# Antibody edits against a Sulfolobaceae UPF0033 protein

The site on this UPF0033 domain-containing protein from Sulfolobaceae poses a mixed chemical problem. Its helices expose methionines and other nonpolar side chains alongside charged ones, and its loops add more of both. A binder has to cover the greasy surface without stripping water from polar groups that it cannot pair.

Target sequence: MIEEMDLTSFECPEPFMKVVAKLMKIENGELKIRYKDPKCREMLLEAMKLMNCKVLEDSQQDGIFFMHIKKESSSSEKPKKIELTGGC

Starting antibody Fv: VH: QVQLVQSGAEVKKPGASVKLSCKASGYTFTKYYIHWVRQAPGQSLEWLGWIYPRVGVTQYSQKFQDRVTITRDTSARTSYMELSSLRSGDTAVYFCARAVSFLLFSILDYWGKGTLVTVSS VL: DIQMTQSPDSLAVSLGERATINCKSSQSLYLDLLGENLLAWYQQKPGQPPKVLIYWASNRASGVPDRFSASGSGTDFTLTISSLQAADVAVYYCHQSLDYPLTFGQGTKVEIK

A model of the two together, with the target as the first chain:
């Protein structure tokens, strides 16, 4: 299932927070998001890595950023504690 | 070794502003969030906000968002917190603390010693 | 806001005896993504900043002695000091990091009886 999210009316961190919240609600699926605030790109990429989500597209056109994210059932595997705690 | 060194105590009058600093060392400054937390005398801890230094994005407690500004200087590995329109209820020790990952997993693993701000008329 | 309520407010325990501190949250702190409860315990000695003891409800932070243990899930959490030592005299805070604003319990002062 592919869902689309238009986040272009928001500034960071709100696009980041909305995407993370959405991914926590779904078991698997794909998101295609649009956003304008470039500060969110790095935050989103870091979050996708920690959540084991795949980024299938990460592009920009005419000042709008696009990211295509895929969450798989196997990619829903929980992140390792060491990576999240910085070695705690 | 990880260390957060905070600026010295401040005495302010009501209506003034204060800007506190928190210099980080012993780790990659841009990889960790910095939180600001205060503690009034004899009271519990109260969260003010965080900054992600890599991009300068902040999130503030709604209670303080009209008066607090958190910034950073990546070349100086320093975060700053400014609180405006001070009142006597703002008298507290202000801590900075490092968080390990993005906001949903905020473990505050290293703390500065705190900066006392006294607001008196 | 997620409210964090500790009990008791203060506790006097003889050296070598068990100290038990409870924390209750107004909402479940369980995060499905992590499979963990986003609850931490902090120790604060007089004139010092807080120090993390326990993260994600039950995990001891590096360098924390074995006498500290913690358990709980959902809304009810417990910190236990199995054999109280003089160095353990402090105020203990629970803290939730599930939702904004991030909040702390009111604290539990532990003293030697």
């Amino acid at each position: 299932m592919i869902e689309e999210m238009d986040l272009t009316s928001f500034e960071c961190p709100e696009p980041f927070m909305k995407v993370v919240a959405k991914l926590m609600k779904i078991e698997n699926g794909e998101l295609k998001i649009r956003y304008k605030d470039p500060k969110c790109r790095e935050m989103l990429l870091e979050a996708m890595k920690l959540m084991n989500c795949k980024v299938l597209e990460d592009s920009q056109q005419d000042g709008i950023f696009f990211m295509h994210i895929k969450k798989e059932s196997s990619s829903s595997e929980k992140p390792k504690k060491i990576e999240l705690t910085g070695g705690c | 070794q990880v260390q957060l060194v905070q600026s010295g105590a401040e005495v302010k009058k009501p209506g003034a502003s204060v800007k506190l600093s928190c210099k980080a060392s012993g780790y990659t400054f841009t990889k960790y969030y910095i939180h600001w937390v205060r503690q009034a005398p004899g009271q519990s801890l109260e969260w003010l906000g965080w900054i992600y230094p890599r991009v300068g994005v902040t999130q503030y407690s709604q209670k303080f968002q009209d008066r607090v500004t958190i910034t950073r200087d990546t070349s100086a590995r320093t975060s700053y917190m400014e609180l405006s329109s001070l009142r006597s209820g703002d008298t507290a020790v202000y801590f900075c603390a490092r968080a390990v990952s993005f906001l949903l997993f905020s473990i505050l693993d290293y703390w500065g010693k705190g900066t006392l701000v006294t607001v008196s008329s | 806001d997620i409210q964090m309520t500790q009990s008791p407010d203060s506790l006097a325990v003889s050296l070598g005896e068990r100290a038990t501190i409870n924390c209750k949250s107004s909402q479940s702190l369980y995060l499905d993504l992590l499979g963990e409860n986003l609850l931490a315990w902090y120790q604060q000695k007089p004139g010092q900043p807080p120090k993390v003891l326990i993260y994600w409800a039950s995990n001891r932070a590096s360098g924390v002695p074995d006498r500290f243990s913690a358990s709980g899930s959902g809304t009810d959490f417990t910190l236990t000091i199995s054999s109280l030592q003089a160095a353990d005299v402090a105020v203990y805070y629970c803290h939730q990091s599930l939702d904004y604003p991030l909040t702390f319990g009111q604290g539990t002062k532990v003293e030697i009886k």

All structures and outcomes here come from a structural model, so they are plausible predictions that no experiment has checked. Numbering runs sequentially along each chain rather than following an antibody scheme, and binder residues are marked heavy or light.

## Round 1: heavy F102L and light Y55Q

With heavy F102L in CDR-H3 and light Y55Q in the framework, predicted binding is unchanged. The starting design has no reliable placement on the target to compare with. In the variant, heavy Leu102 rests on target Ala47 and light Gln55 grazes target Thr85. Neither edit is kept.

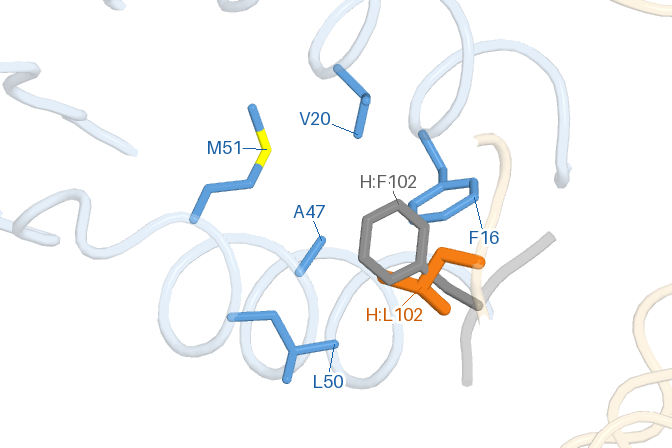
Heavy F102L, with the old side chain gray, the new one orange, and target Phe16, Val20, Ala47, Leu50 and Met51 blue. Throughout, dashed lines are the polar contacts of just the one model drawn; the discussion ignores those that don't recur across predictions.

## Round 2: light N59T

Light N59T, in CDR-L2, leaves predicted binding about the same. The complex is uncertain with either the amide or the small hydroxyl side chain, so the starting design stays.

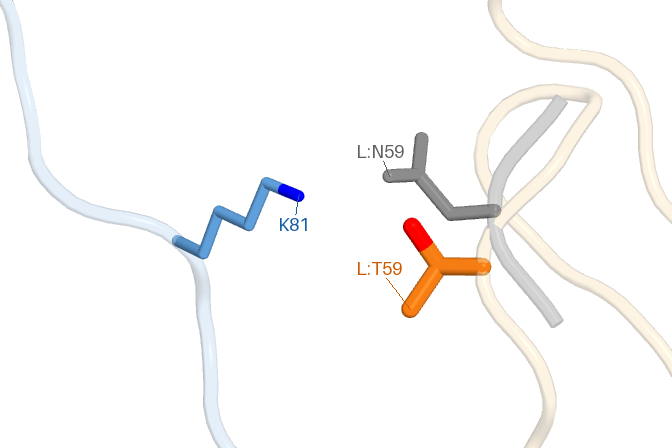
Light N59T beside target Lys81.

## Round 3: light L33I

Light L33I, in CDR-L1, is predicted to be neutral. Moving the side chain's branch closer to the backbone still yields no dependable complex, and the edit is dropped.

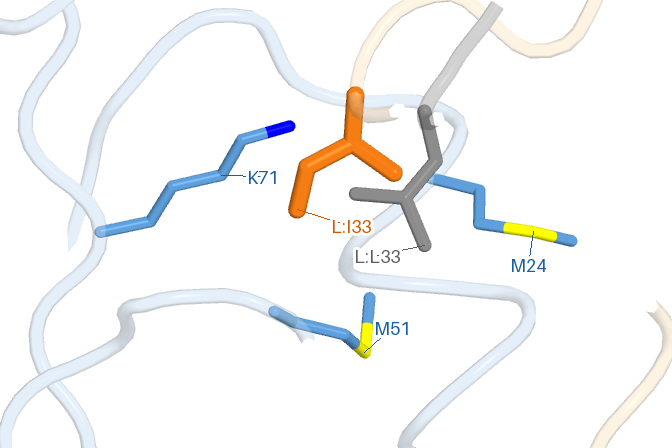
Light L33I with target Met24, Met51 and Lys71.

## Round 4: heavy F102Y

Heavy F102Y is predicted to boost binding greatly. The antibody now takes a defined position, with heavy Tyr102 lying against target Leu50 and Pro79 and hydrogen bonding to the backbone of that leucine. The only addition is a hydroxyl, which probably anchors CDR-H3 while the ring covers nonpolar surface. This becomes the best design so far.

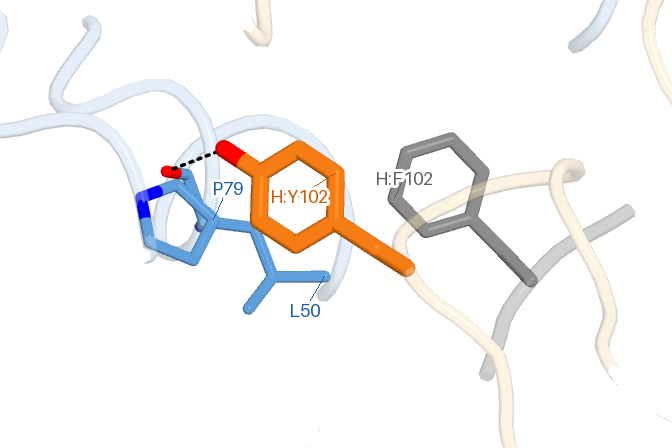
Heavy F102Y with target Leu50 and Pro79, the old binder laid onto the new pose.

## Round 5: heavy L104I

Predicted binding is sharply reduced by heavy L104I. In CDR-H3, heavy Leu104 sits against target Phe16 and Met17, whereas the isoleucine variant cannot be placed reliably. The two isomers are similarly greasy, so shape is the likely issue. Leucine stays.

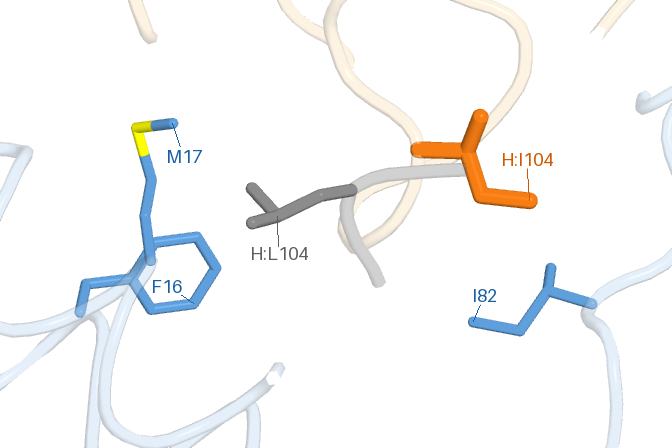
Heavy L104I with target Phe16, Met17 and Ile82.

## Round 6: light Y55L

Light Y55L is predicted to be tolerated, without benefit. Light Tyr55 leans on target Leu84, while leucine finds no lasting partner. Among other shifts, heavy Gln59 replaces light Tyr100 against target Met17. The ring at light 55 appears dispensable, but the edit is not adopted.

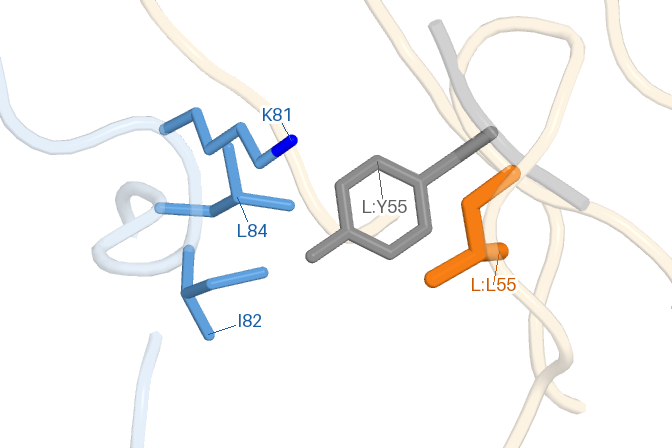
Light Y55L with target Lys81, Ile82 and Leu84.

## Round 7: heavy T58L and light Y100M

Together, heavy T58L and light Y100M are predicted to be very damaging. Beforehand, heavy Thr58 in CDR-H2 skims target Cys12 and Pro13, and light Tyr100 in CDR-L3 meets target Met17. Afterward the complex is uncertain. The loss cannot be assigned to either edit, and both are discarded.

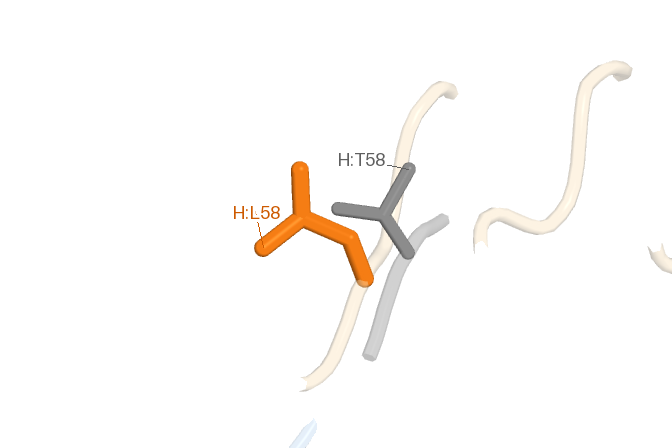
Heavy T58L, with no target residue near enough to be drawn.

## Round 8: light W56V

Light W56V is predicted to diminish binding. Light Trp56 in CDR-L2 covers target Ile82, which valine scarcely reaches, and the backbone hydrogen bond between light Asp32 and target Lys78 also disappears. A small aliphatic group seems a poor substitute for the broad indole, so tryptophan remains.

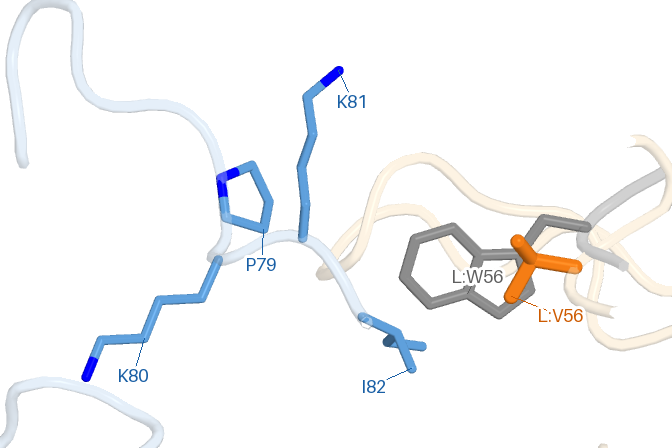
Light W56V with target Pro79, Lys80, Lys81 and Ile82.

## Round 9: light W56I

With light W56I, predicted binding is greatly reduced. Isoleucine keeps the contact with target Ile82, while heavy Phe105 shifts from target Met24 to Ile82. The contacts do not explain why the loss is larger than with valine, though both results suggest a need for the flat ring. The edit is dropped.

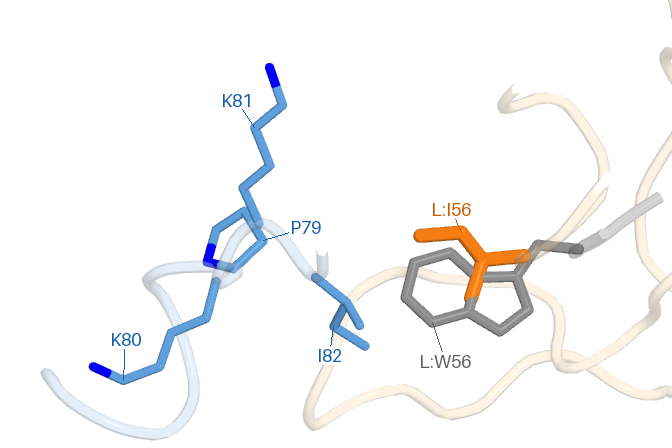
Light W56I with target Pro79, Lys80, Lys81 and Ile82.

## Round 10: heavy W50M

Heavy W50M is predicted to be severely damaging. Heavy Trp50 in CDR-H2 lies against target Pro13, and with methionine the model no longer settles on a complex. Aromatic faces pair well with proline rings, an interaction that a flexible chain probably cannot replace. Tryptophan is retained.

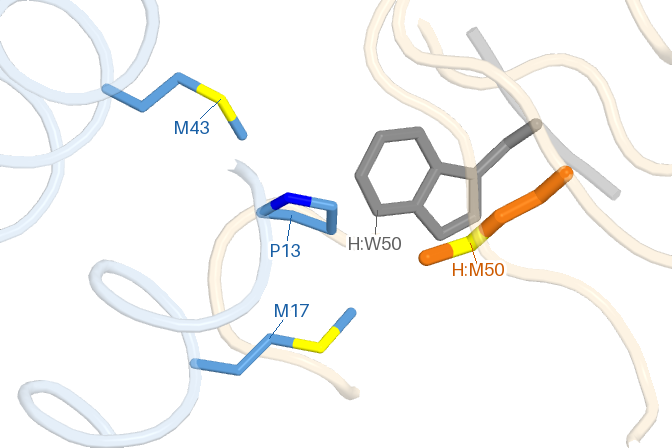
Heavy W50M with target Pro13, Met17 and Met43.

## Round 11: heavy V57F and light D32K

Combining heavy V57F with light D32K is predicted to diminish binding steeply. Heavy Val57 nestles among target Cys12, Pro13, Lys39 and Met43, and light Asp32 shares a backbone hydrogen bond with target Lys78. The variant has no trustworthy placement. Crowding by phenylalanine or repulsion between lysines could be responsible, and neither edit is kept.

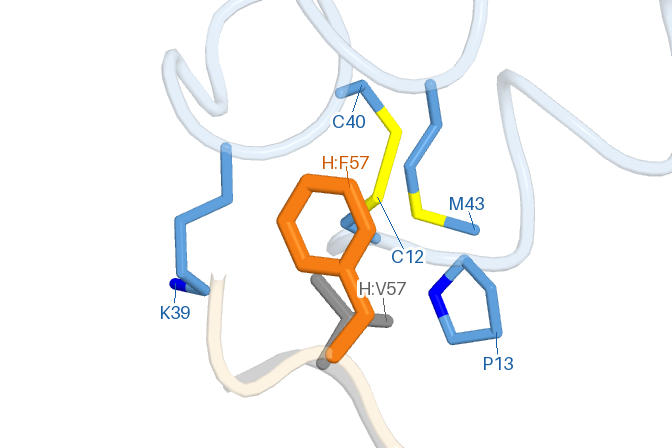
Heavy V57F with target Cys12, Pro13, Lys39, Cys40 and Met43, the variant laid onto the earlier design's pose.

## Round 12: heavy R54K and heavy V55L

Predicted binding is improved by heavy R54K and V55L, both in CDR-H2. Heavy Arg54 forms salt bridges with target Glu42 and Glu46, whereas lysine pairs with Glu42 alone and lies along it. Heavy Leu55 keeps valine's contacts with target Glu42 and Met43 and also reaches Lys39. Closer coverage of this helix may explain the gain, though the edits cannot be credited separately. Both enter the best design so far.

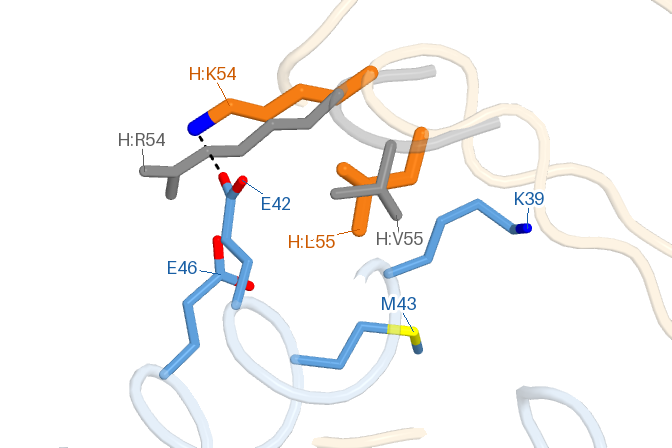
Heavy V55L and R54K with target Lys39, Glu42, Met43 and Glu46.

## Round 13: light L33Y

Light L33Y is predicted to be advantageous and is carried forward. Light Leu33 contacts target Met24, while tyrosine spans both Met24 and Met51, plausibly because aromatic rings associate well with methionine sulfur. Elsewhere, heavy Leu103 gains target Val20 and Met24, and heavy Lys54 adds a salt bridge to target Glu46.

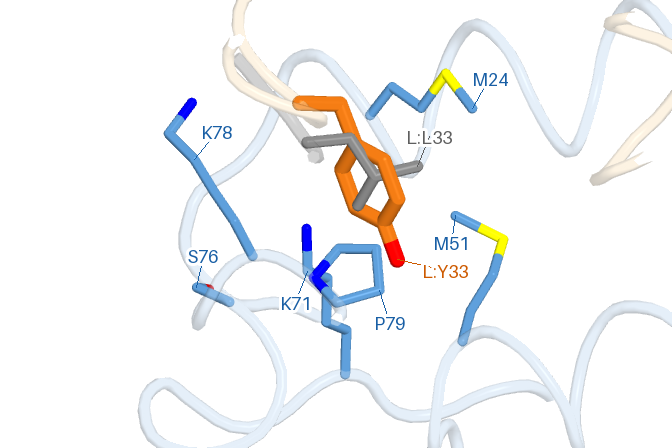
Light L33Y with target Met24, Met51, Lys71, Ser76, Lys78 and Pro79.

## Round 14: heavy Y102F and light Y33L

With heavy Y102F and light Y33L, predicted binding is drastically reduced. The edits remove the hydroxyl of the residue that bonds to target Leu50 and the ring spanning target Met24 and Met51, and the complex becomes uncertain. Earlier designs hold a defined position with light Leu33, so the missing hydroxyl is probably the larger loss. Both tyrosines stay.

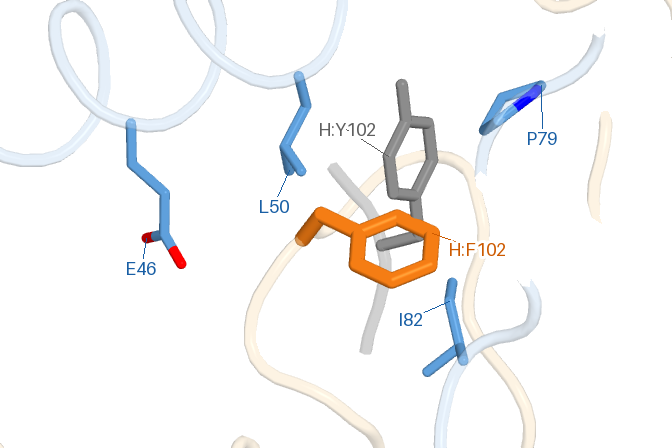
Heavy Y102F with target Glu46, Leu50, Pro79 and Ile82.

## Round 15: heavy Y102E

Heavy Y102E is predicted to diminish binding. In the best design so far, heavy Tyr102 touches target Leu50 and Ile82 and bonds to the Leu50 backbone. Glutamate only brushes that leucine, and light Asp32 loses its links to target Lys78. Polarity alone seems insufficient, as a carboxylate offers neither a ring nor a hydrogen bond donor. The edit is set aside.

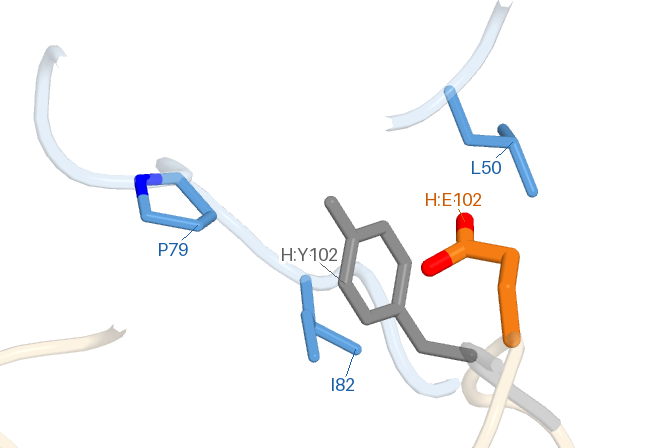
Heavy Y102E with target Leu50, Pro79 and Ile82.

## Round 16: light Y30E

Predicted binding is essentially unchanged by light Y30E in CDR-L1. Light Tyr30 makes only glancing contact with target Lys78. Glutamate finds no stable partner despite its complementary charge, and the salt bridge from light Asp32 to that lysine is lost. The position looks peripheral, and tyrosine stays.

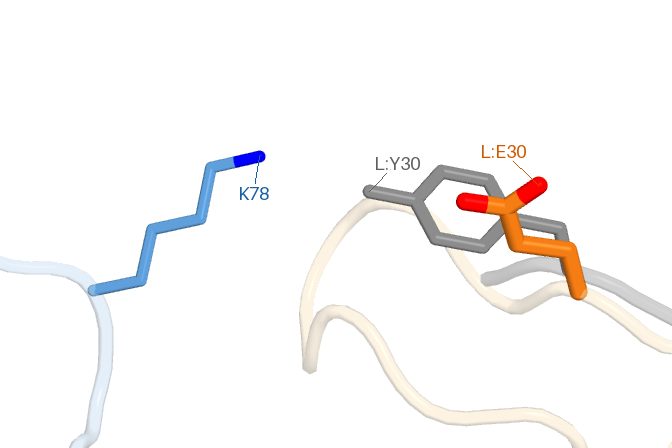
Light Y30E beside target Lys78.

## Round 17: heavy W50L and heavy Y52I

The pair heavy W50L and Y52I is predicted to be damaging. Leucine gives up tryptophan's contact with target Pro13. Isoleucine still meets target Met43 but lacks tyrosine's packing and hydrogen bond with target Glu46, which also loses its salt bridge to heavy Lys54. Either missing ring could contribute, and both edits are discarded.

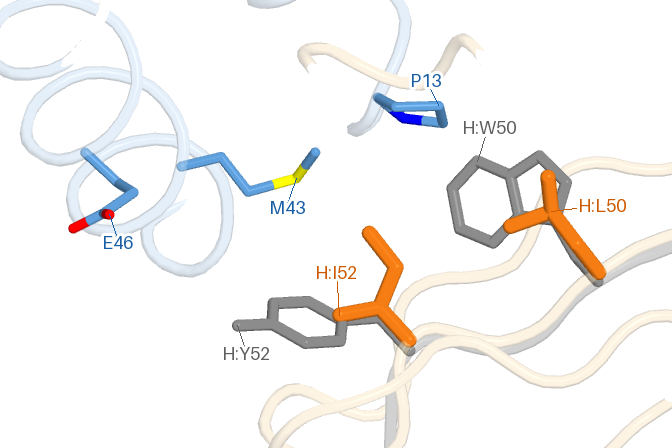
Heavy Y52I and W50L with target Pro13, Met43 and Glu46.

## Round 18: light N59R

Light N59R is predicted to be tolerated, with no net gain. Light Asn59 hardly reaches target Lys81, whereas arginine hydrogen bonds to the backbone of target Lys80. Neighboring residues gain contacts with this loop, but heavy Leu103 loses target Val20 and Met24, which may offset them. The edit is not adopted.

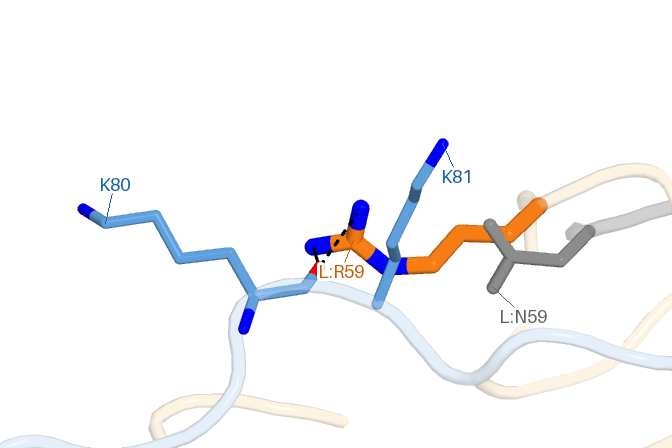
Light N59R with target Lys80 and Lys81.

## The best design overall

The design from round 13 ranks highest, with predicted binding greatly improved over the start. It carries heavy R54K, V55L and F102Y together with light L33Y.

Final sequence: VH: QVQLVQSGAEVKKPGASVKLSCKASGYTFTKYYIHWVRQAPGQSLEWLGWIYPKLGVTQYSQKFQDRVTITRDTSARTSYMELSSLRSGDTAVYFCARAVSYLLFSILDYWGKGTLVTVSS VL: DIQMTQSPDSLAVSLGERATINCKSSQSLYLDYLGENLLAWYQQKPGQPPKVLIYWASNRASGVPDRFSASGSGTDFTLTISSLQAADVAVYYCHQSLDYPLTFGQGTKVEIK

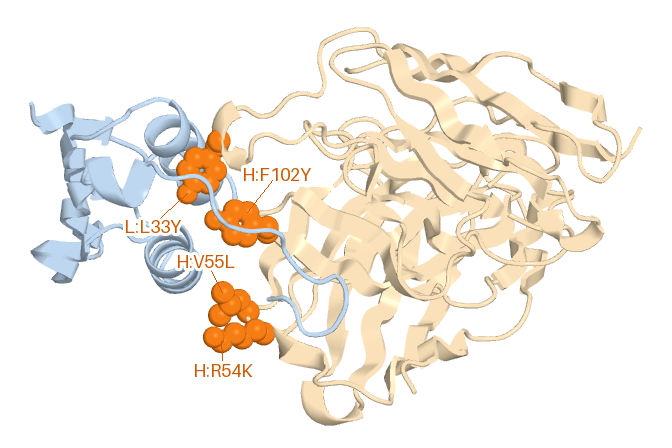
The whole final complex, with the target pale blue, the binder pale orange and side chains that differ from the start as orange spheres.

## What this target wants from a binder

The predictions favor a nonpolar CDR-H3 with a precisely placed hydrogen bond. Heavy 102 does best as tyrosine, which both covers target Leu50 and bonds to its backbone. Heavy Leu103 and Phe105 cover the helical surface around target Met24, and heavy 104 prefers leucine against target Phe16 and Met17.

In CDR-H2, the favored arrangement puts heavy Trp50 on target Pro13, heavy Tyr52 on target Met43 and Glu46, and compact heavy Val57 nearby. Heavy Lys54 and Leu55, favored as a pair, supply positive charge for target Glu42 and Glu46 and nonpolar contact with target Met43.

The light chain does best with aromatic rings at two sites: light Tyr33 across target Met24 and Met51, and light Trp56 on target Ile82. Light Asp32 supplies an acidic partner for target Lys78. Light 30, 55 and 59 accept the replacements tried, without predicted gain.

The predictions argue against phenylalanine or glutamate at heavy 102, isoleucine at heavy 104, and aliphatic replacements for heavy Trp50 or light Trp56. Heavy T58L with light Y100M, and heavy V57F with light D32K, are disfavored as pairs, with their individual effects unknown.